Researcher: The target is a TonB C-terminal domain-containing protein from an unclassified Lysobacter, possibly just one domain of it: MRRLALVAVLGLSVGVVSAQERASDSPDPLMHEYTRAVQSAILKRWTRPQSAVVGQHCVLDVRQLPGGIVASVDVASDCEYDAAGRQSIMAATLKAQPLPYAGYESVFHRRLILKFVVQDIVP

The starting design is a 64-residue minibinder: DKEKELKELREELEEFFDKNPDALPKFDKNGKIIKVNEKFKDKEEVKKLAKIYEKIYKLLKELQ

Folding the sequences together gives this model.
Amino acid sequence: MRRLALVAVLGLSVGVVSAQERASDSPDPLMHEYTRAVQSAILKRWTRPQSAVVGQHCVLDVRQLPGGIVASVDVASDCEYDAAGRQSIMAATLKAQPLPYAGYESVFHRRLILKFVVQDIVP
Amino acid sequence: DKEKELKELREELEEFFDKNPDALPKFDKNGKIIKVNEKFKDKEEVKKLAKIYEKIYKLLKELQ
């Protein structure tokens, strides 16, 4: 299928998650770009456990300091991942430090509510 | 213990930003502070902040 370009580009897991997060009422495109950059940085460090099934979502409550330094990461109540999935995405958040910050200073927040949805990634 | 040092530096940084919620440091591509908001014209505080960040980023690289 030539939509392979689609599939090969389908690190779209990042795009889909970003689209859902950007469905907030915020009209600020820089804030959406910032949220996508943070999510992407975390997903780059995520070792997806076998228990994380496509379509499951998890919401993280990330507290940070300017410069992208994580102060704490917690799983919010809206998380379908099991214990292994929760531990792995929290560990990925810590491993992704420093989180994106340069160029995003005007939309920086010390608390980020980040939604992740497990997507098919063809090896 | 590098993780203990990181925790202590993070707490020091957190205290700073709790007291200075409008502070938004900018960093160059090497992680050095190039400016802070106008509120932080006190060179001693800026120098202290810069040293804390330098140590934190070094520790993060070593622990990764």
């Amino acid at each position: 299928m030539r939509r392979l370009a689609l599939v090969a580009v389908l690190g779209l897991s990042v795009g889909v998650v970003s689209a859902q997060e950007r469905a907030s009422d915020s009209p600020d495109p820089l804030m959406h770009e910032y949220t996508r950059a943070v999510q992407s940085a975390i997903l780059k460090r995520w070792t997806r456990p076998q228990s994380a099934v496509v379509g499951q979502h998890c919401v993280l409550d990330v507290r940070q300091l300017p410069g992208g330094i994580v102060a704490s990461v917690d799983v919010a109540s809206d998380c379908e991942y099991d214990a292994a999935g929760r531990q792995s995405i929290m560990a990925a958040t810590l491993k992704a430090q420093p989180l994106p910050y340069a160029g995003y200073e005007s939309v920086f927040h010390r608390r980020l509510i980040l939604k992740f949805v497990v997507q098919d990634i063809v090896p | 213990d590098k993780e203990k040092e990181l925790k202590e530096l993070r707490e020091e940084l957190e205290e700073f930003f709790d007291k200075n919620p409008d502070a938004l440091p900018k960093f160059d591509k090497n992680g050095k502070i190039i400016k802070v908001n106008e509120k932080f014209k006190d060179k001693e505080e800026v120098k202290k902040l810069a040293k804390i960040y330098e140590k934190i980023y070094k520790l993060l690289k070593e622990l990764q």

What is the site like?

Modeller: It combines strand residues Leu65, Ile69, Val70 and Ala71, helical Leu94 and Lys95, and loop residues including Pro66, Gly67, Gln97, Pro98, Tyr101, Glu105, Phe108 and Arg110. Below, numbers from 65 upward belong to the target and lower ones to the binder, which approaches with two helices and a strand. All structures and binding effects here are computed, not measured. Each mutant is compared with the template, the best design so far.

Researcher: Asp18 in the first helix forms a salt bridge with Arg110, strand residue Pro25 contacts Pro66 and bonds to Tyr101 through its backbone, and Ile56 in the second helix rests on Ile69. Which way do p.Asp18Asn, p.Pro25Ile and p.Ile56Glu shift affinity?

Modeller: Sharply downward, by prediction. No reliable pose emerges. Losing a charge pair, freeing a rigid backbone and putting an acid against Ile69 could each contribute.

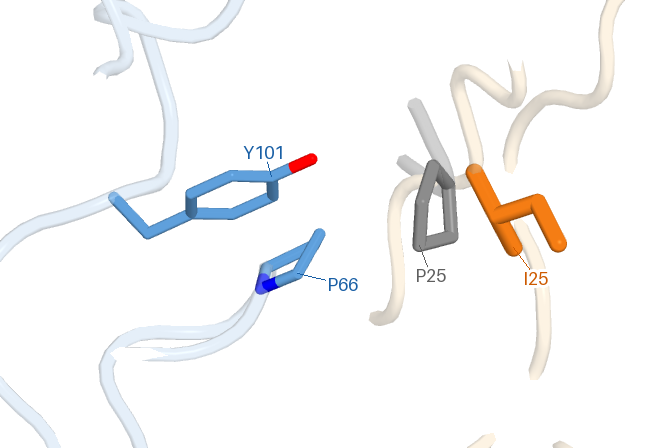
The p.Pro25Ile substitution overlaid on the template's pose near Pro66 and Tyr101, with old side chains gray, new ones orange and target residues blue. Only one of the repeated predictions is pictured each time, with dashes for its possible hydrogen bonds; only those that persist from model to model count as bonds in the text.

Researcher: Phe17 in the first helix touches Pro66 and has a backbone hydrogen bond to Arg110, while loop residue Leu24 only grazes Tyr101 and Glu105. Would p.Phe17Tyr with p.Leu24Met mature affinity?

Modeller: Yes, predicted affinity rises, and this becomes the template. Met24 reaches Pro66, Tyr101, Glu105 and Phe108, so its flexible chain may fill that patch better. Tyr17 keeps Pro66 without the backbone bond, Lys26 gains a salt bridge to Glu105, and Gln64 leaves Lys95. Neither substitution can take sole credit.

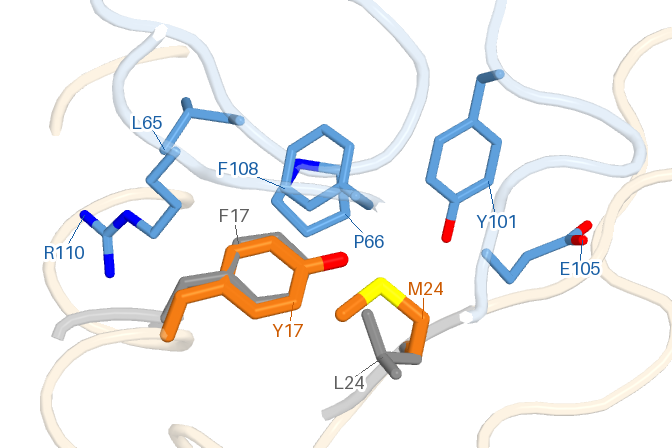
The p.Leu24Met and p.Phe17Tyr substitutions with Pro66, Tyr101, Glu105, Phe108 and Arg110.

Researcher: Arg10, in the first helix, and Ile56 both lean on Ile69. How does a mutant with p.Arg10Leu and p.Ile56Met compare?

Modeller: It is predicted to bind far worse, in a different pose. Leu10 meets Ala71 and Met56 meets Leu65. The original pair may help seat both helices around Ile69.

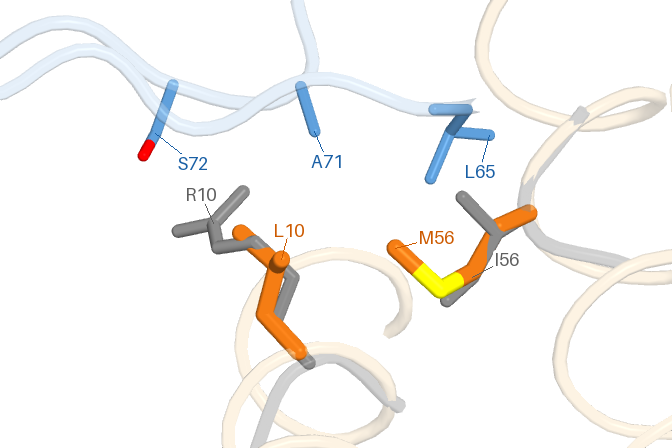
The p.Arg10Leu and p.Ile56Met substitutions near Leu65, Ala71 and Ser72, with the old binder overlaid on the new pose.

Researcher: Glu14 in the first helix lies against Leu65, and Leu60 in the second against Gln97. I can only afford improvements. Does p.Glu14Leu with p.Leu60Glu qualify?

Modeller: No, predicted binding falls steeply. Leu14 keeps Leu65 and Glu60 hydrogen-bonds to Gln97, but Lys26 stops packing against Glu105, Tyr57 loses Pro98, and Gln64 loses a bond to the Gln97 backbone. One new polar contact seems poor compensation.

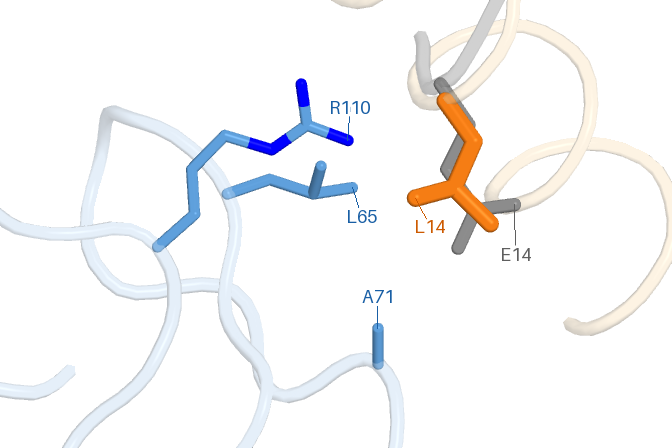
The p.Glu14Leu substitution with Leu65, Ala71 and Arg110.

Researcher: Strand residue Phe27 covers Gly67 and Tyr101, and Leu60 touches Gln97. Do p.Phe27Arg and p.Leu60Tyr improve, impair or maintain binding?

Modeller: They likely impair it severely. Arg27 keeps only Tyr101. Tyr60 contacts Ile69 and bonds to Gln97, but the Lys26 salt bridge and Gln64's bond to Gln97 disappear. Charge at 27 or bulk at 60 may disturb the fit.

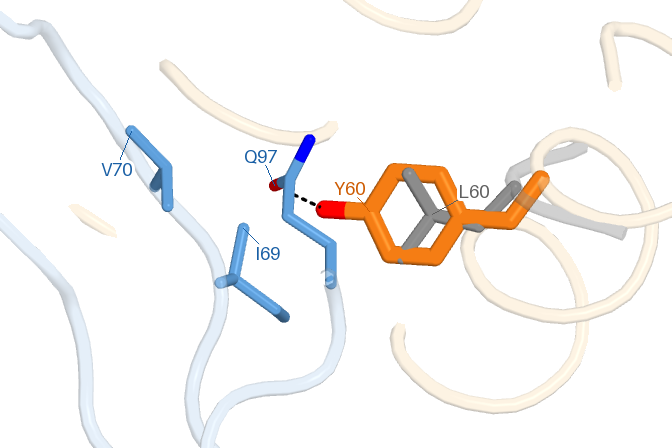
The p.Leu60Tyr substitution with Ile69, Val70 and Gln97.

Researcher: Arg10 touches Ile69, Glu12 in the same helix has no lasting contact, and Phe27 meets Gly67 and Tyr101. Would p.Arg10Lys, p.Glu12Ile and p.Phe27Leu bind any differently?

Modeller: Yes, more strongly in the prediction, and all three enter the template. Lys10 keeps Ile69 and adds hydrogen bonds to Gln97 and the Val70 backbone, plausibly because its chain covers the hydrophobe while its amine reaches polar partners. Ile12 stays off the target, Leu27 retains Tyr101, and Met24 and Lys26 stop packing against Glu105. The individual contributions remain unresolved.

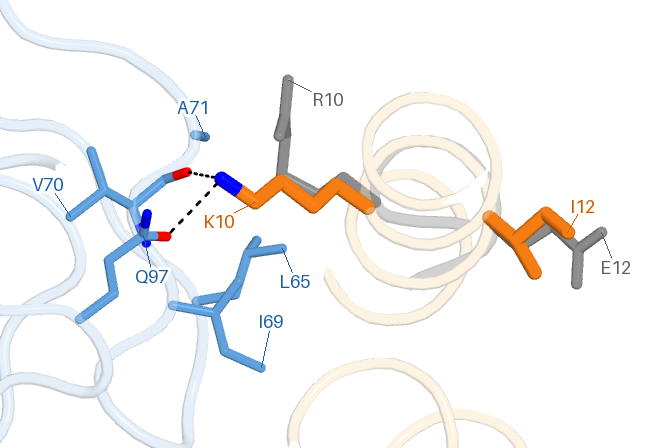
The p.Arg10Lys and p.Glu12Ile substitutions with Ile69, Val70, Ala71 and Gln97.

Researcher: Leu13 in the first helix contacts Leu65, loop residue Lys29 brushes Ala102, and Ile56 sits on Ile69. Where do p.Leu13Lys, p.Lys29Phe and p.Ile56Thr move affinity?

Modeller: Far downward, the model suggests, with no trustworthy pose. Two greasy contacts become charged or polar, which probably suits Leu65 and Ile69 badly.

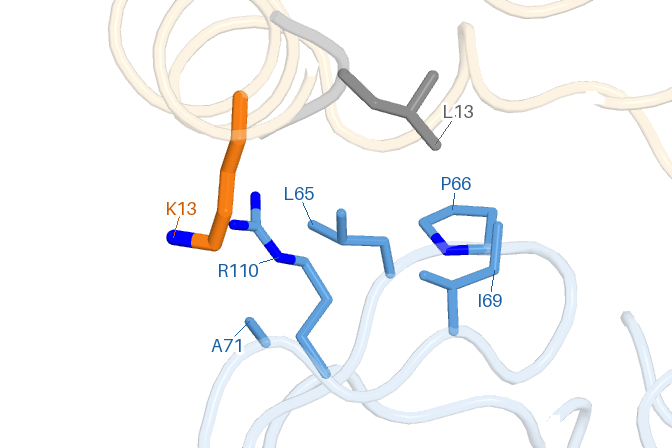
The p.Leu13Lys substitution overlaid on the template's pose near Leu65, Pro66 and Ile69.

Researcher: Loop residue Asp22 makes no steady contact, Leu60 now touches Gln97 and Pro98, and terminal Gln64 is back against Lys95. Are p.Asp22Ile, p.Leu60Gln and p.Gln64His affinity-maturing?

Modeller: No, they erode predicted affinity. Ile22 remains uninvolved and His64 keeps Lys95. Gln60 bonds to Gln97 but gives up Pro98, and that lost nonpolar contact may be the cost.

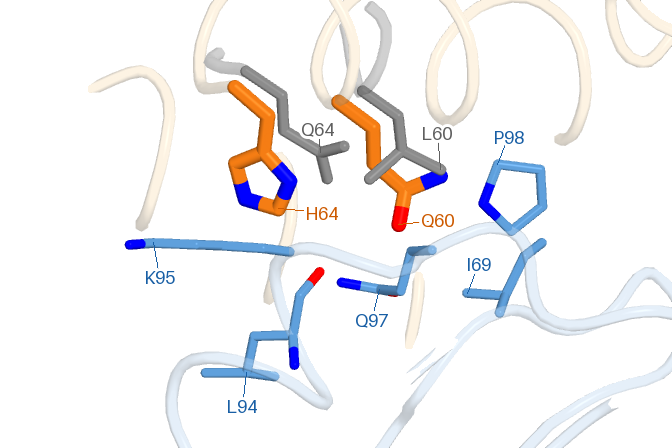
The p.Gln64His and p.Leu60Gln substitutions with Lys95, Gln97 and Pro98.

Researcher: Met24 contacts Pro66, Tyr101 and Phe108. Tyr57, in the second helix, touches Ile69 and Pro98 and bonds to the Gly67 backbone. How do p.Met24Tyr and p.Tyr57Leu compare with the template?

Modeller: Modelled binding is worse. Tyr24 only skims Tyr101, Leu57 keeps just Pro98, and Tyr53 loses Ile69. A rigid ring seems unable to follow methionine's path, and leucine has no hydroxyl to offer Gly67.

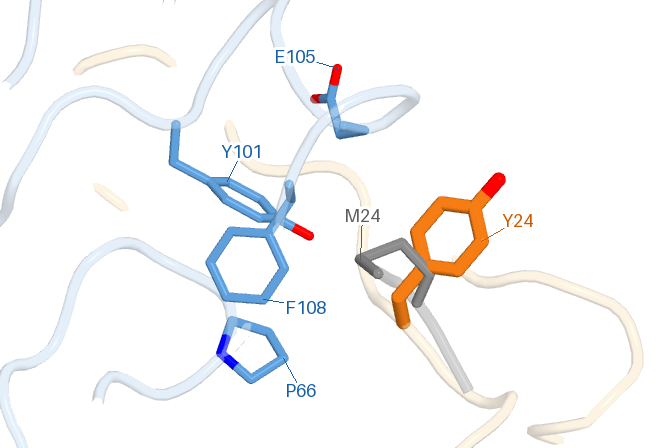
The p.Met24Tyr substitution with Pro66, Tyr101, Glu105 and Phe108.

Researcher: Glu14 touches Leu65, and Tyr17 has Pro66 and, in this template, the backbone bond to Arg110. Do p.Glu14Thr and p.Tyr17His earn a place in my budget for improvements?

Modeller: No, predicted binding is flat, so the template stays. His17 preserves both interactions, while Thr14 hardly reaches Leu65. That suggests Glu14's contact is dispensable and a smaller ring can serve at 17.

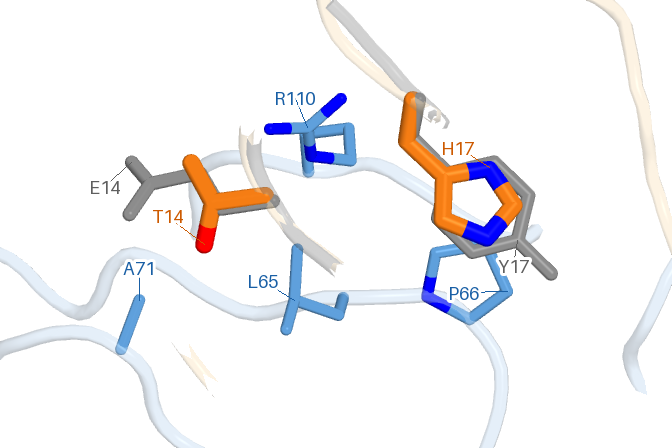
The p.Tyr17His and p.Glu14Thr substitutions with Leu65, Pro66, Ala71 and Arg110.

Researcher: Glu14 meets Leu65, Leu27 meets Tyr101, and Leu60 meets Gln97 and Pro98. What is your estimate for p.Glu14Leu, p.Leu27Glu and p.Leu60Met?

Modeller: They likely impair binding greatly. All those contacts persist and Leu14 adds Ala71, so contacts alone don't explain it. Shielding Glu27's charge from water beside Tyr101 could be costly, though Leu14 also appears in an earlier mutant with a steep predicted loss.

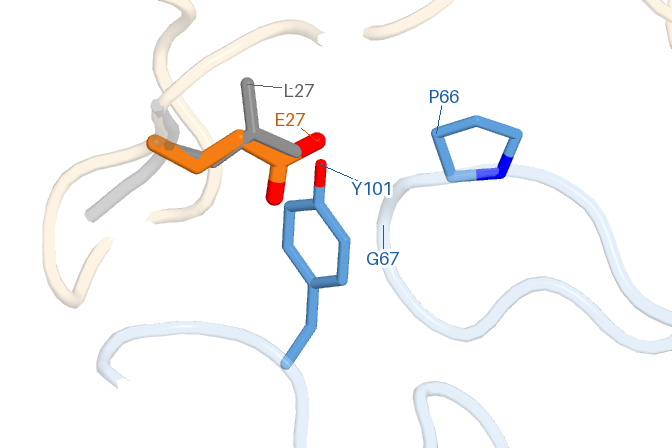
The p.Leu27Glu substitution with Pro66, Gly67 and Tyr101.

Researcher: Leu13 and Glu14 both touch Leu65, and Tyr57 engages Gly67, Ile69 and Pro98. Would p.Leu13His, p.Glu14Arg and p.Tyr57Gln change binding?

Modeller: Yes, it is expected to be much weaker. His13 and Arg14 keep Leu65, and His13 bonds to the Pro66 backbone, but Gln57 scarcely reaches Pro98. Tyr53 shifts from Pro66 to Gly67, Tyr17 loses its Arg110 bond, and Leu27 gains a backbone bond to Glu105. The new bonds apparently cannot replace the lost aromatic packing.

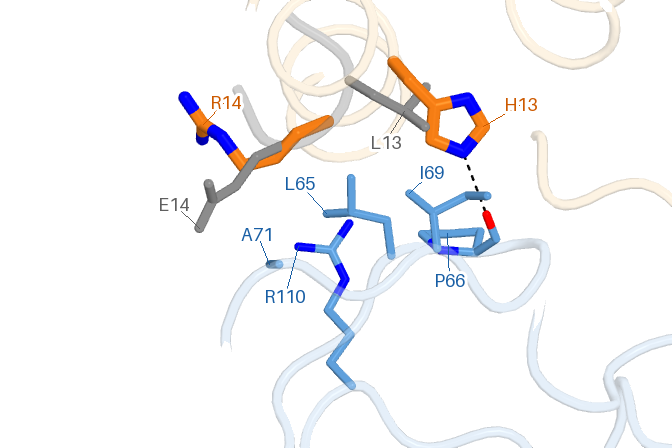
The p.Leu13His and p.Glu14Arg substitutions with Leu65, Pro66 and Arg110.

Researcher: Asp18 pairs with Arg110. Tyr53, in the second helix, lies on Pro66 and Ile69 and bonds to the Pro66 backbone. In which direction do p.Asp18Tyr and p.Tyr53Phe push affinity?

Modeller: Neither; it is likely about unchanged, and the template stands. Tyr18 makes no lasting contact, Tyr17 loses its Arg110 bond, and Tyr57 adds packing against Gly67. Phe53 keeps its packing without the hydroxyl, so the ring seems to matter more than these polar links.

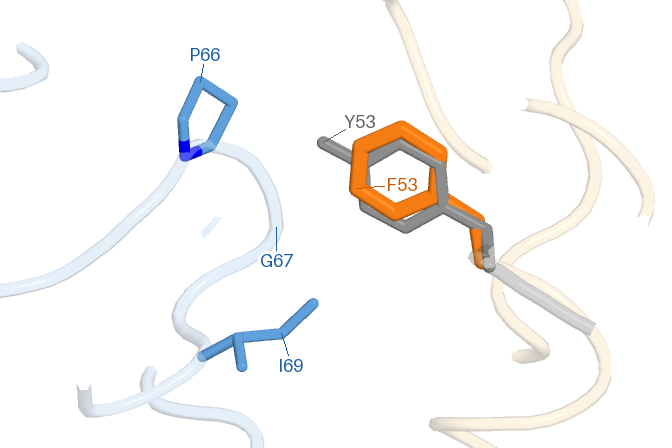
The p.Tyr53Phe substitution with Pro66, Gly67 and Ile69.

Researcher: Tyr17 engages Pro66 and Arg110, and Leu27 touches Tyr101. Would restoring the starting residues, p.Tyr17Phe and p.Leu27Phe, mature affinity?

Modeller: No, predicted affinity declines. Phe17 keeps both interactions, Phe27 regains Gly67, Lys10 adds packing against Val70, and Met24 and Lys26 return to Glu105. The contacts don't account for the drop, but at least one of Tyr17 and Leu27 evidently helps here.

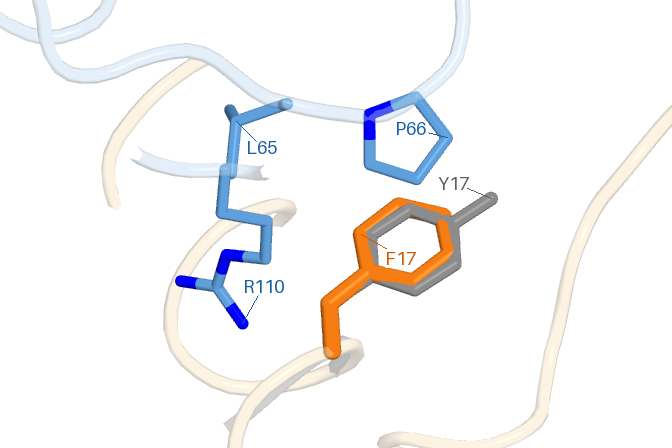
The p.Tyr17Phe substitution with Leu65, Pro66 and Arg110.

Researcher: Lys10 touches Ile69 and bonds to Val70 and Gln97, while Leu27 rests on Tyr101. How does p.Lys10Tyr with p.Leu27Val compare?

Modeller: It binds worse in the model. Tyr10 lies across Ile69, Val70 and Gln97 and keeps the Gln97 bond, but loses the one to Val70's backbone. Val27 still touches Tyr101. The missing bond or valine's shorter reach could be responsible.

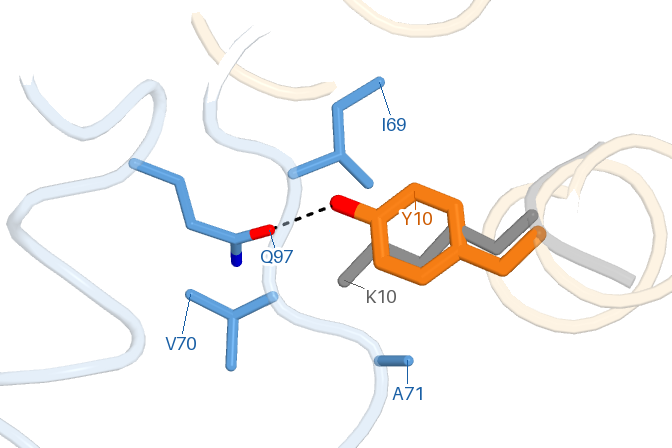
The p.Lys10Tyr substitution with Ile69, Val70, Ala71 and Gln97.

Researcher: Tyr17 has its Pro66 and Arg110 contacts, and loop residue Asp28 just brushes Ala102. If I fund only gains, do p.Tyr17Trp and p.Asp28Gly qualify?

Modeller: They don't; computed binding goes down. Trp17 keeps Pro66 but drops the Arg110 bond, Gly28 has no steady contact, and Tyr53 loses Ile69. The larger ring may displace its neighbours, or glycine may loosen the loop.

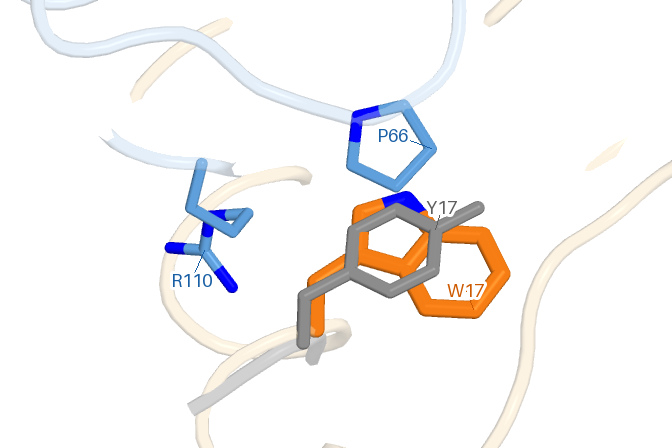
The p.Tyr17Trp substitution with Pro66 and Arg110.

Researcher: Lys10 engages Ile69, Val70 and Gln97, Asp22 is off the interface, and Pro25 meets Pro66 and Tyr101. Do p.Lys10Ile, p.Asp22Gly and p.Pro25Asn help, harm or preserve binding?

Modeller: They likely harm it. Ile10 touches Ile69 and Ala71 but cannot make lysine's hydrogen bonds, and Gly22 stays uninvolved. Asn25 keeps the Tyr101 backbone bond but loses Pro66, Met24 leaves Pro66 and Tyr101, and Tyr53 leaves Ile69. Added flexibility may let the segment around Met24 drift.

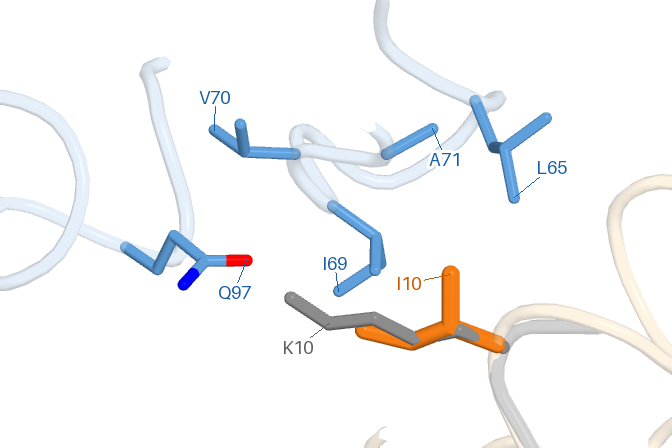
The p.Lys10Ile substitution with Ile69, Val70, Ala71 and Gln97.

Researcher: Lys10 and Tyr57 both touch Ile69; the lysine bonds to Val70 and Gln97, and the tyrosine engages Gly67 and Pro98. Would p.Lys10His and p.Tyr57Gln bind differently?

Modeller: Yes, far more weakly by prediction. His10 contacts Leu65, Ile69 and Ala71 without either hydrogen bond, and Gln57 only grazes Ile69, although Leu27 picks up Gly67. Two anchors around Ile69 seem to weaken together.

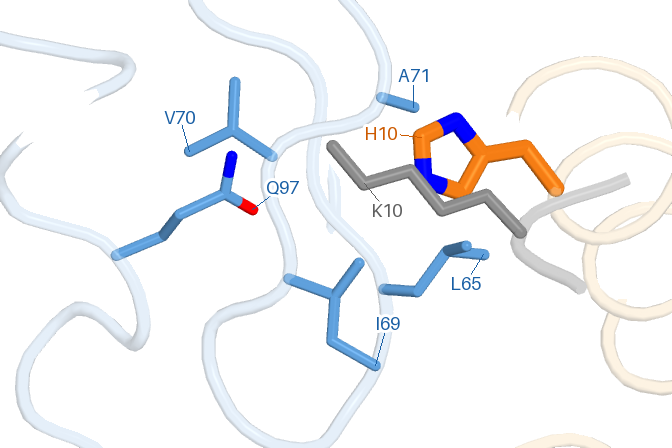
The p.Lys10His substitution with Leu65, Ile69, Val70, Ala71 and Gln97.

Researcher: Which design is best overall?

Modeller: The template carrying p.Arg10Lys, p.Glu12Ile, p.Phe17Tyr, p.Leu24Met and p.Phe27Leu. It has a confidently modelled interface and far better predicted binding than the start: DKEKELKELKEILEEFYDKNPDAMPKLDKNGKIIKVNEKFKDKEEVKKLAKIYEKIYKLLKELQ

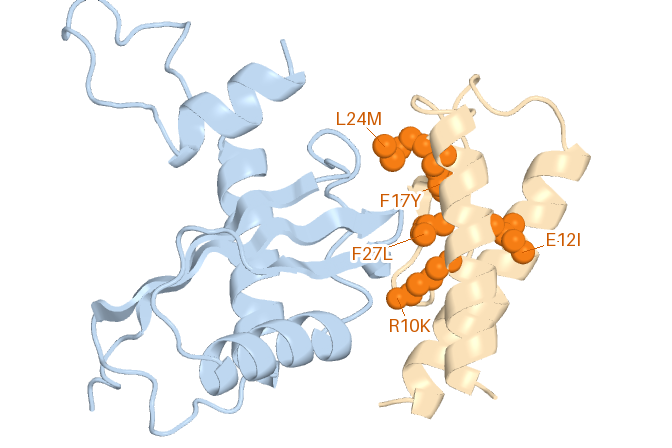
The final complex, target pale blue and binder pale orange, with side chains that differ from the start as orange spheres.

Researcher: What does this target want from a binder?

Modeller: The predictions favor nonpolar cover over Leu65, Pro66 and Ile69, from Leu13, Ile56 and rings at 17 and 53, with Leu60 against Gln97 and Pro98. They favor Lys10 and Tyr57, which combine packing with hydrogen bonds to the target's backbone. Around Tyr101, they favor flexible Met24, rigid Pro25 and Leu27. Glu14's contact, Asp18's salt bridge and Tyr53's hydroxyl look negotiable.

Since substitutions always come in groups, the cautions are inferences: avoid charged or polar residues at 13, 27, 56 and 60, bulky replacements at 17 and 24, leucine at 14, and giving up Lys10 or Tyr57. An extra hydrogen bond seldom seems to repay lost packing.